# Substitutions in a minibinder against a Sinomonas peptidoglycan binding-like domain-containing protein

Target sequence, possibly one domain of the protein: MPMSAGEERSLPRREQIALRIRHGIRMAKLRVALDGARGRETPPAVVQLSQLPLPLLPSAVEERSPASREKTALRIRHGIRMAKLRVTLDGVLGRETPPAVVQLSQLRLPPLPSPLEALRSPEGRLRKDPESRRETALYLRRSIRAVRLRVVLDEELGRPTPEAVKQLSRLKLPRLE

Starting binder, 78 residues: MKIKKILFLLRVLIKEAKPLKKEIKKIFNKFYKKYKGKKEFTKKEVAELISDLVRALKADGYIIPEELMDYLISLLNQ

The site is largely helical. Target Met82, Leu85, Leu89, Val92 and Leu93 form one hydrophobic strip, flanked by Arg77, His78, Arg81 and Arg95. Target Leu149, Val152, Leu153 and Leu157 form another, beside Glu156. Binder helix 3 lies along the first strip, helix 1 meets the second, and helix 4 touches both. All structures and outcomes here are computational predictions, and none comes from an assay. Each round alters the incumbent, the best design so far, and substitutions always name binder residues.

Round 1. Ile64Thr changes a loop residue that grazes target His78, and Tyr71Leu replaces a helix 4 ring resting on target Leu153, Glu156 and Leu157. Grafting both onto the starting design greatly loosens its predicted grip. No reliable pose emerges. Leucine may cover too little of the second strip, though the threonine could also be responsible.

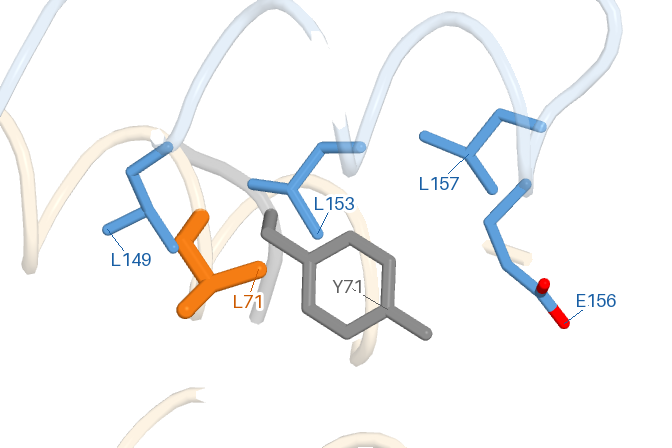
Tyr71Leu beside target Leu149, Leu153, Glu156 and Leu157, with the old side chain gray, the new one orange and target residues blue. The close-ups each come from a single predicted structure, whose polar contacts are dashed; some don't hold up in repeat predictions, and the text doesn't count them.

Round 2. Glu66Trp replaces a salt-bridge partner of target Arg77 and Arg81, while Ile73Tyr replaces a contact with target Lys84 and Leu85, both from helix 4. The variant is thought to be less able to bind, and its placement is uncertain. Tryptophan cannot form those salt bridges, a plausible cost, and tyrosine may crowd its neighbours.

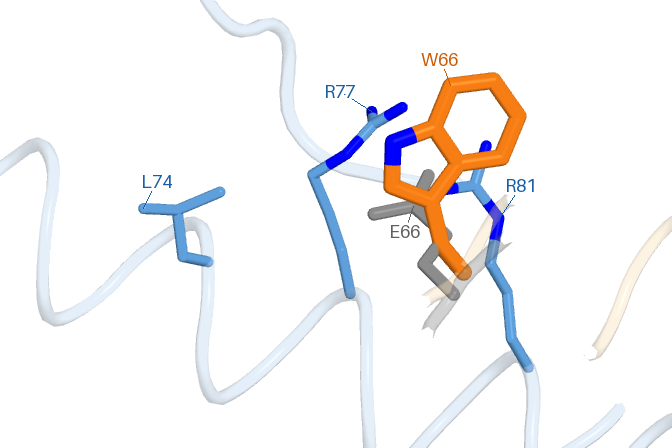
Glu66Trp near target Leu74, Arg77 and Arg81.

Round 3. Ser51Glu alters a helix 3 residue lying against target Leu89, and Ile64Ala trims the loop side chain that brushes target His78. On this prediction, binding would be stronger, and both carry forward. Glu51 keeps the Leu89 contact and adds a salt bridge to target Arg95, while binder Val54 gains packing on target Met82 and Leu85. Charge pairing, a less crowded loop or both could account for the gain.

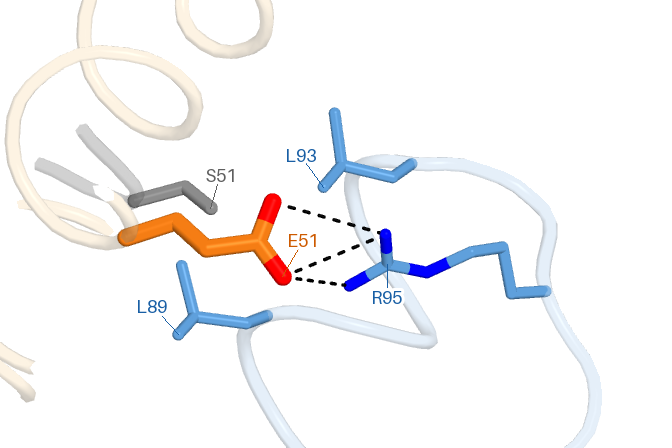
Ser51Glu with target Leu89, Leu93 and Arg95.

Round 4. Lys58Gln removes a helix 3 charge over target Met82, and Glu67Gln removes a helix 4 charge over target Ala146 and Leu149. Under these substitutions, computed affinity moves downward. Both glutamines keep the old packing and Gln67 also reaches target Arg150, but binder Val54 leaves target Met82. These small shifts offer no clear explanation.

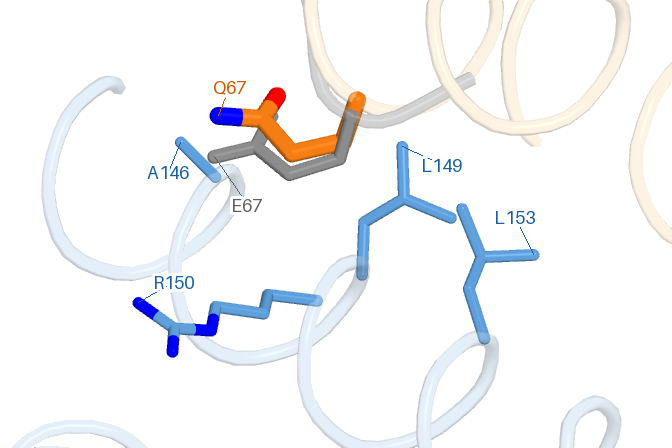
Glu67Gln facing target Ala146, Leu149, Arg150 and Leu153.

Round 5. Glu16Tyr changes a helix 1 residue just within reach of target Leu149, and Ala47Arg enlarges a helix 3 residue against target Val92 and Leu93. Adding them to the incumbent loosens its modelled grip. Tyr16 packs on Leu149 and Arg47 keeps alanine's partners, but binder Lys18 and Lys58 now approach target Arg145 and Arg86, respectively. Repulsion may offset the added packing.

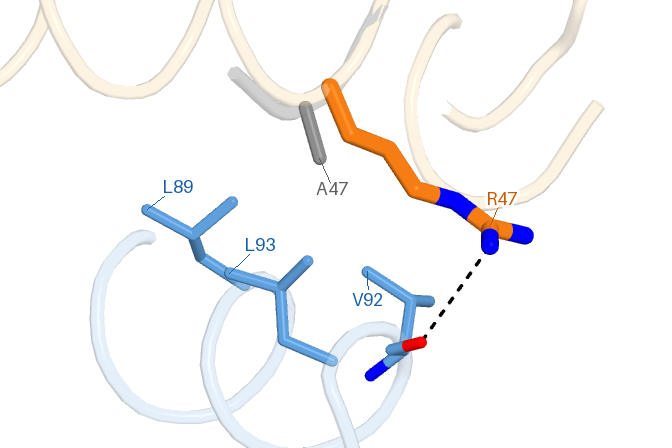
Ala47Arg beside target Leu89, Val92 and Leu93.

Round 6. Glu16Leu revisits the marginal contact with target Leu149, and Ile63Asp replaces a loop residue packed against target His78. This variant is predicted to be far less able to bind, with no dependable pose. Swapping a hydrophobic contact for a short carboxylate that prefers water is a likely cause, although the leucine's share is unknown.

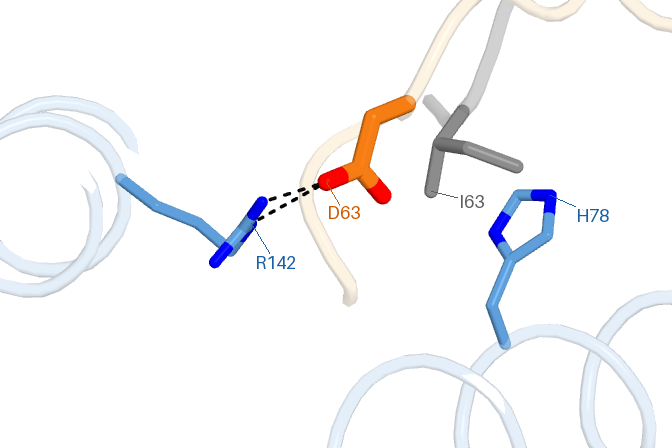
Ile63Asp near target His78 and Arg142.

Round 7. Glu16Ile again changes the residue skimming target Leu149, while Glu67Asp shortens the acid lying on target Ala146 and Leu149. The prediction is for weaker binding. Ile16 makes no closer contact, and Asp67 trades Ala146 for target Arg150. Both new residues favor helices less than glutamate does, which may matter more than the contacts.

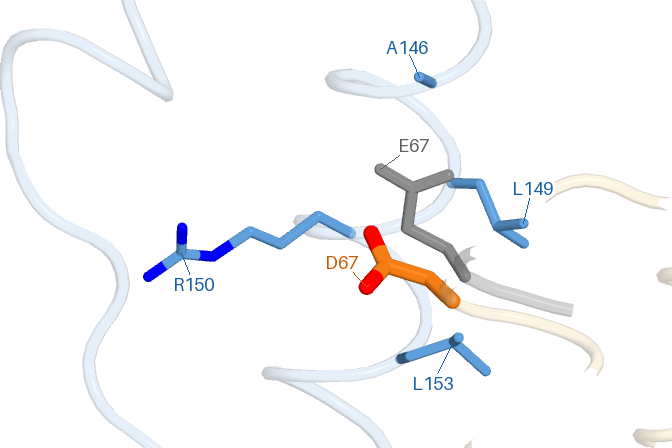
Glu67Asp with target Ala146, Leu149, Arg150 and Leu153.

Round 8. Glu51Tyr replaces the residue that touches target Leu89 and pairs with target Arg95. Ile73Asn puts a polar group where isoleucine meets target Lys84 and Leu85. Expected affinity moves upward, and both join the incumbent. Tyr51 stays on Leu89 without the salt bridge, while Asn73 keeps Leu85 and hydrogen-bonds to target Thr88. The ring's hydrophobic face and the new bond are both plausible contributors, so the Arg95 pairing appears dispensable.

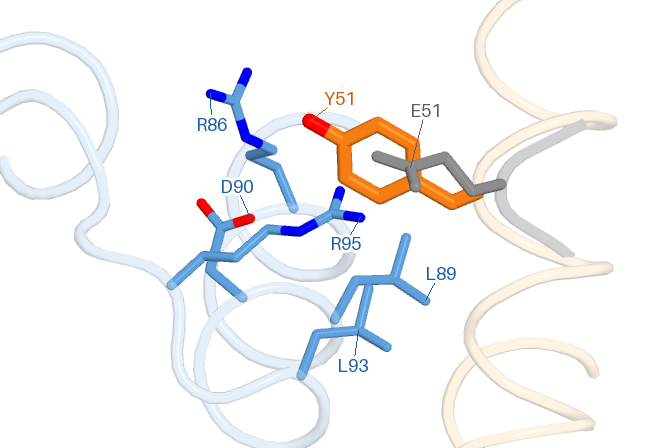
Glu51Tyr among target Arg86, Leu89, Asp90, Leu93 and Arg95.

Round 9. Glu67Gln changes a residue now touching target Ala146, Leu149 and Arg150, and Met69Leu changes a helix 4 residue nestled against target His78, Arg81 and Met82. Grafting these on leaves the predicted grip about the same, so neither is kept. Both retain their partners. Binder Asp70 gains a salt bridge to target Arg159 and binder Ala64 a backbone hydrogen bond to His78, perhaps balanced by lost packing at binder Val54 and Asn73.

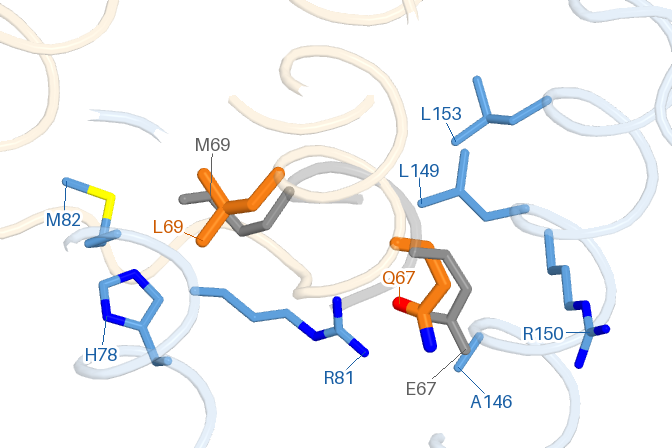
Met69Leu and Glu67Gln with target His78, Arg81, Met82, Ala146, Leu149 and Arg150.

Round 10. Ala47Pro alters the helix 3 contact with target Val92 and Leu93. Glu66Lys reverses the charge that touches target Leu74 and pairs with target Arg77 and Arg81. The variant is expected to be much less able to bind, and it cannot be placed with confidence. Either could be responsible: proline disrupts helical hydrogen bonding, and lysine would face repelling arginines.

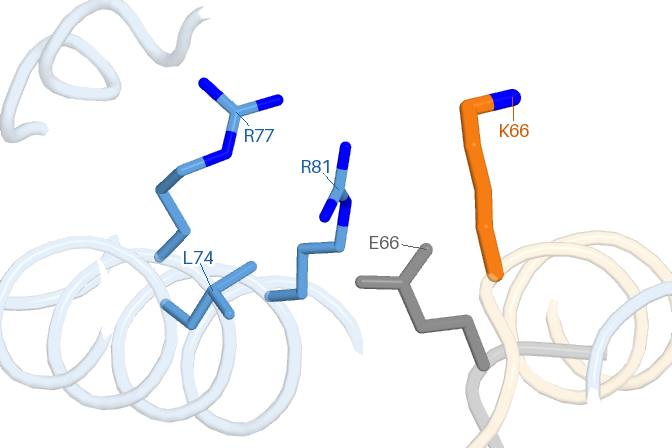
Glu66Lys beside target Leu74, Arg77 and Arg81.

Round 11. Glu66Asp shortens the partner of target Arg77 and Arg81, and Glu67Ile makes the contact with target Ala146, Leu149 and Arg150 hydrophobic. On this prediction, binding would be far weaker. No trustworthy pose results. Aspartate keeps the charge, so reach may also matter at position 66, unless the branched isoleucine causes the loss.

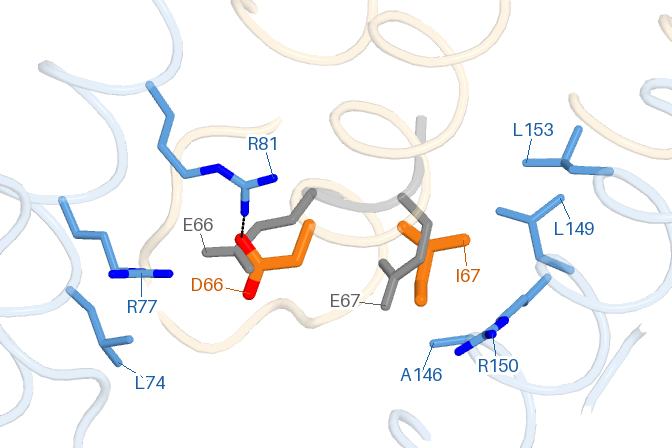
Glu67Ile and Glu66Asp near target Arg77, Arg81, Ala146, Leu149 and Arg150.

Round 12. Lys5Tyr replaces a helix 1 residue now only grazing target Glu156, and Tyr51Trp enlarges the ring on target Leu89. Modelled affinity moves sharply downward. Tyr5 packs on Glu156 and Trp51 adds target Arg86, yet binder Tyr71 loses its own Glu156 contact. The larger rings may disturb the fit, but the contacts do not explain so large a drop.

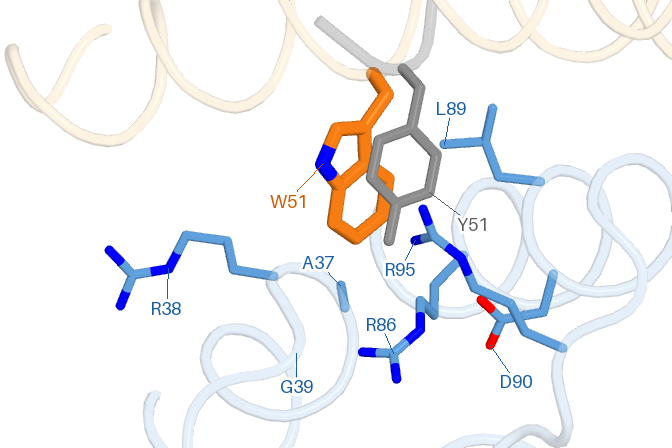
Tyr51Trp with target Arg86, Leu89, Asp90 and Arg95.

Round 13. Leu68Ile reshapes a helix 4 residue in faint contact with target Leu149 and Leu153, and Met69Leu again changes the one against target His78, Arg81 and Met82. Together they improve the predicted grip, and both carry forward. Ile68 packs on Leu149, Leu69 keeps methionine's partners, and binder Asp70 and Ser74 engage target Arg159 through a salt bridge and a hydrogen bond. Helix 4 may be seated better. Round 9 hints that Ile68 matters, but that variant also differs at position 67.

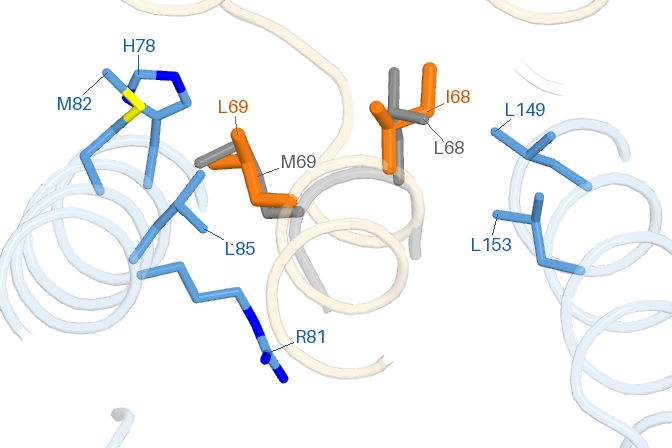
Met69Leu and Leu68Ile against target His78, Arg81, Met82, Leu85, Leu149 and Leu153.

Round 14. Lys58Gln neutralizes a residue lying on target Met82 near target Arg86, and Asp70Ile replaces the helix 4 acid bridging target Arg81 and Arg159. The variant is thought to be less able to bind. Gln58 keeps Met82 and Ile70 packs on Arg81, but both salt bridges vanish, as does binder Ser74's bond to Arg159. That loss probably outweighs any relief from repulsion, though Gln58 also accompanies the predicted decline in round 4.

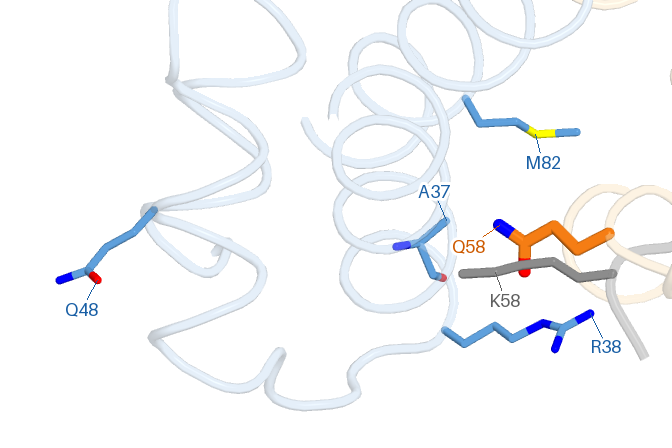
Lys58Gln near target Ala37, Arg38, Gln48 and Met82.

Round 15. Leu9Phe changes a helix 1 residue with no steady target partner, and Asn73Val replaces the side chain hydrogen-bonded to target Thr88. Binding is predicted to be much weaker. Phe9 finds no lasting partner either, Val73 only brushes target Leu85, and binder Lys5 loses its bonds to target Glu156. The missing Thr88 bond is a likely factor, though phenylalanine could disturb the binder's own packing.

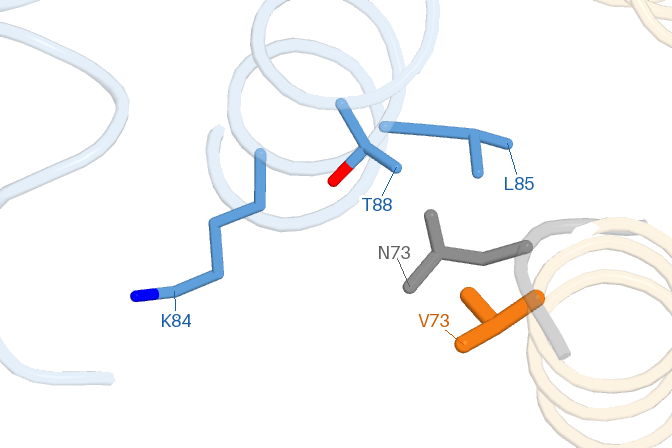
Asn73Val beside target Lys84, Leu85 and Thr88.

Round 16. Ala64Val enlarges the loop residue whose backbone bonds to target His78, and Asn73Ser shortens the partner of target Thr88. Computed affinity falls steeply. Val64 keeps its backbone bond, but Ser73 loses Thr88 and hardly reaches target Leu85, while binder Leu69 leaves His78. Serine may be too short, and valine may crowd the loop.

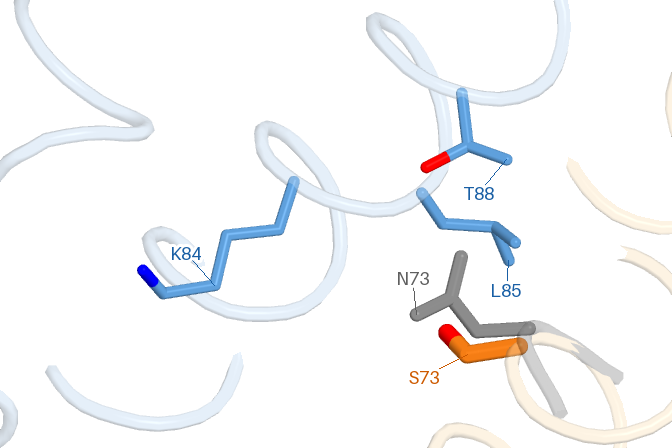
Asn73Ser with target Lys84, Leu85 and Thr88.

Round 17. Lys43Arg changes a helix 3 residue skimming target Val92, and Gln78Glu changes the binder's terminal residue, which hydrogen-bonds to the backbone of target Leu157. Grafting them on loosens the predicted grip. Arg43 packs on Val92, but Glu78 loses the backbone bond, and binder Lys5 loses its bonds to target Glu156. Glutamate lacks glutamine's amide hydrogen-bond donor, which may explain the decline.

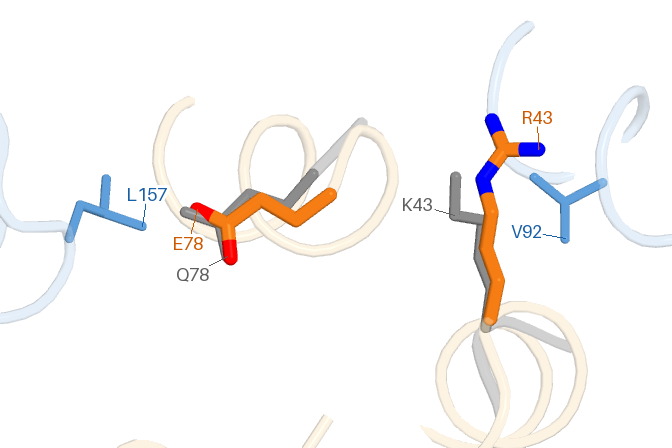
Lys43Arg and Gln78Glu near target Val92 and Leu157.

The best design overall comes from round 13: MKIKKILFLLRVLIKEAKPLKKEIKKIFNKFYKKYKGKKEFTKKEVAELIYDLVRALKADGYIAPEEILDYLNSLLNQ

It differs from the start by Ser51Tyr, Ile64Ala, Leu68Ile, Met69Leu and Ile73Asn. Its predicted binding is far better and its interface is modelled with confidence, with Tyr51 now resting on target Leu93.

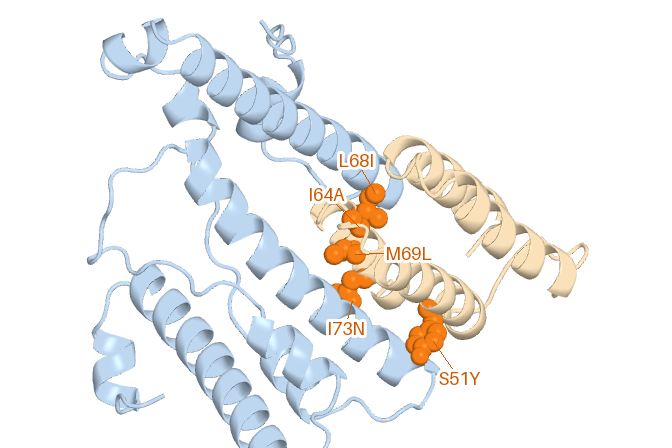
The final complex, with the target pale blue, the binder pale orange and side chains that differ from the start as orange spheres.

Because every round pairs substitutions, preferences at single positions remain inferences. The predictions favor hydrophobic cover on both target strips. Binder Ala47, Ile50, Tyr51, Leu69, Leu72 and Leu76 cover the first, binder Phe8, Ile68 and Tyr71 cover the second, and binder Ile63 rests on target His78 beside a small Ala64.

Around that core, the predictions favor polar groups with the right charge and reach: binder Glu66 for target Arg77 and Arg81, Asp70 for target Arg81 and Arg159, and Lys5 for target Glu156. Binder Asn73, Ser74 and Gln78 supply hydrogen bonds to target Thr88, Arg159 and the Leu157 backbone, respectively. Binder position 67 suits glutamate and can tolerate glutamine.

The predictions argue against removing or shortening the binder acids that face arginines, placing proline or arginine at 47, putting an acid at 63, or shrinking Asn73 to valine or serine. Extra bulk or hydrophobicity at binder positions 5, 9 and 16, and tryptophan at 51, appear only in variants predicted to bind less well.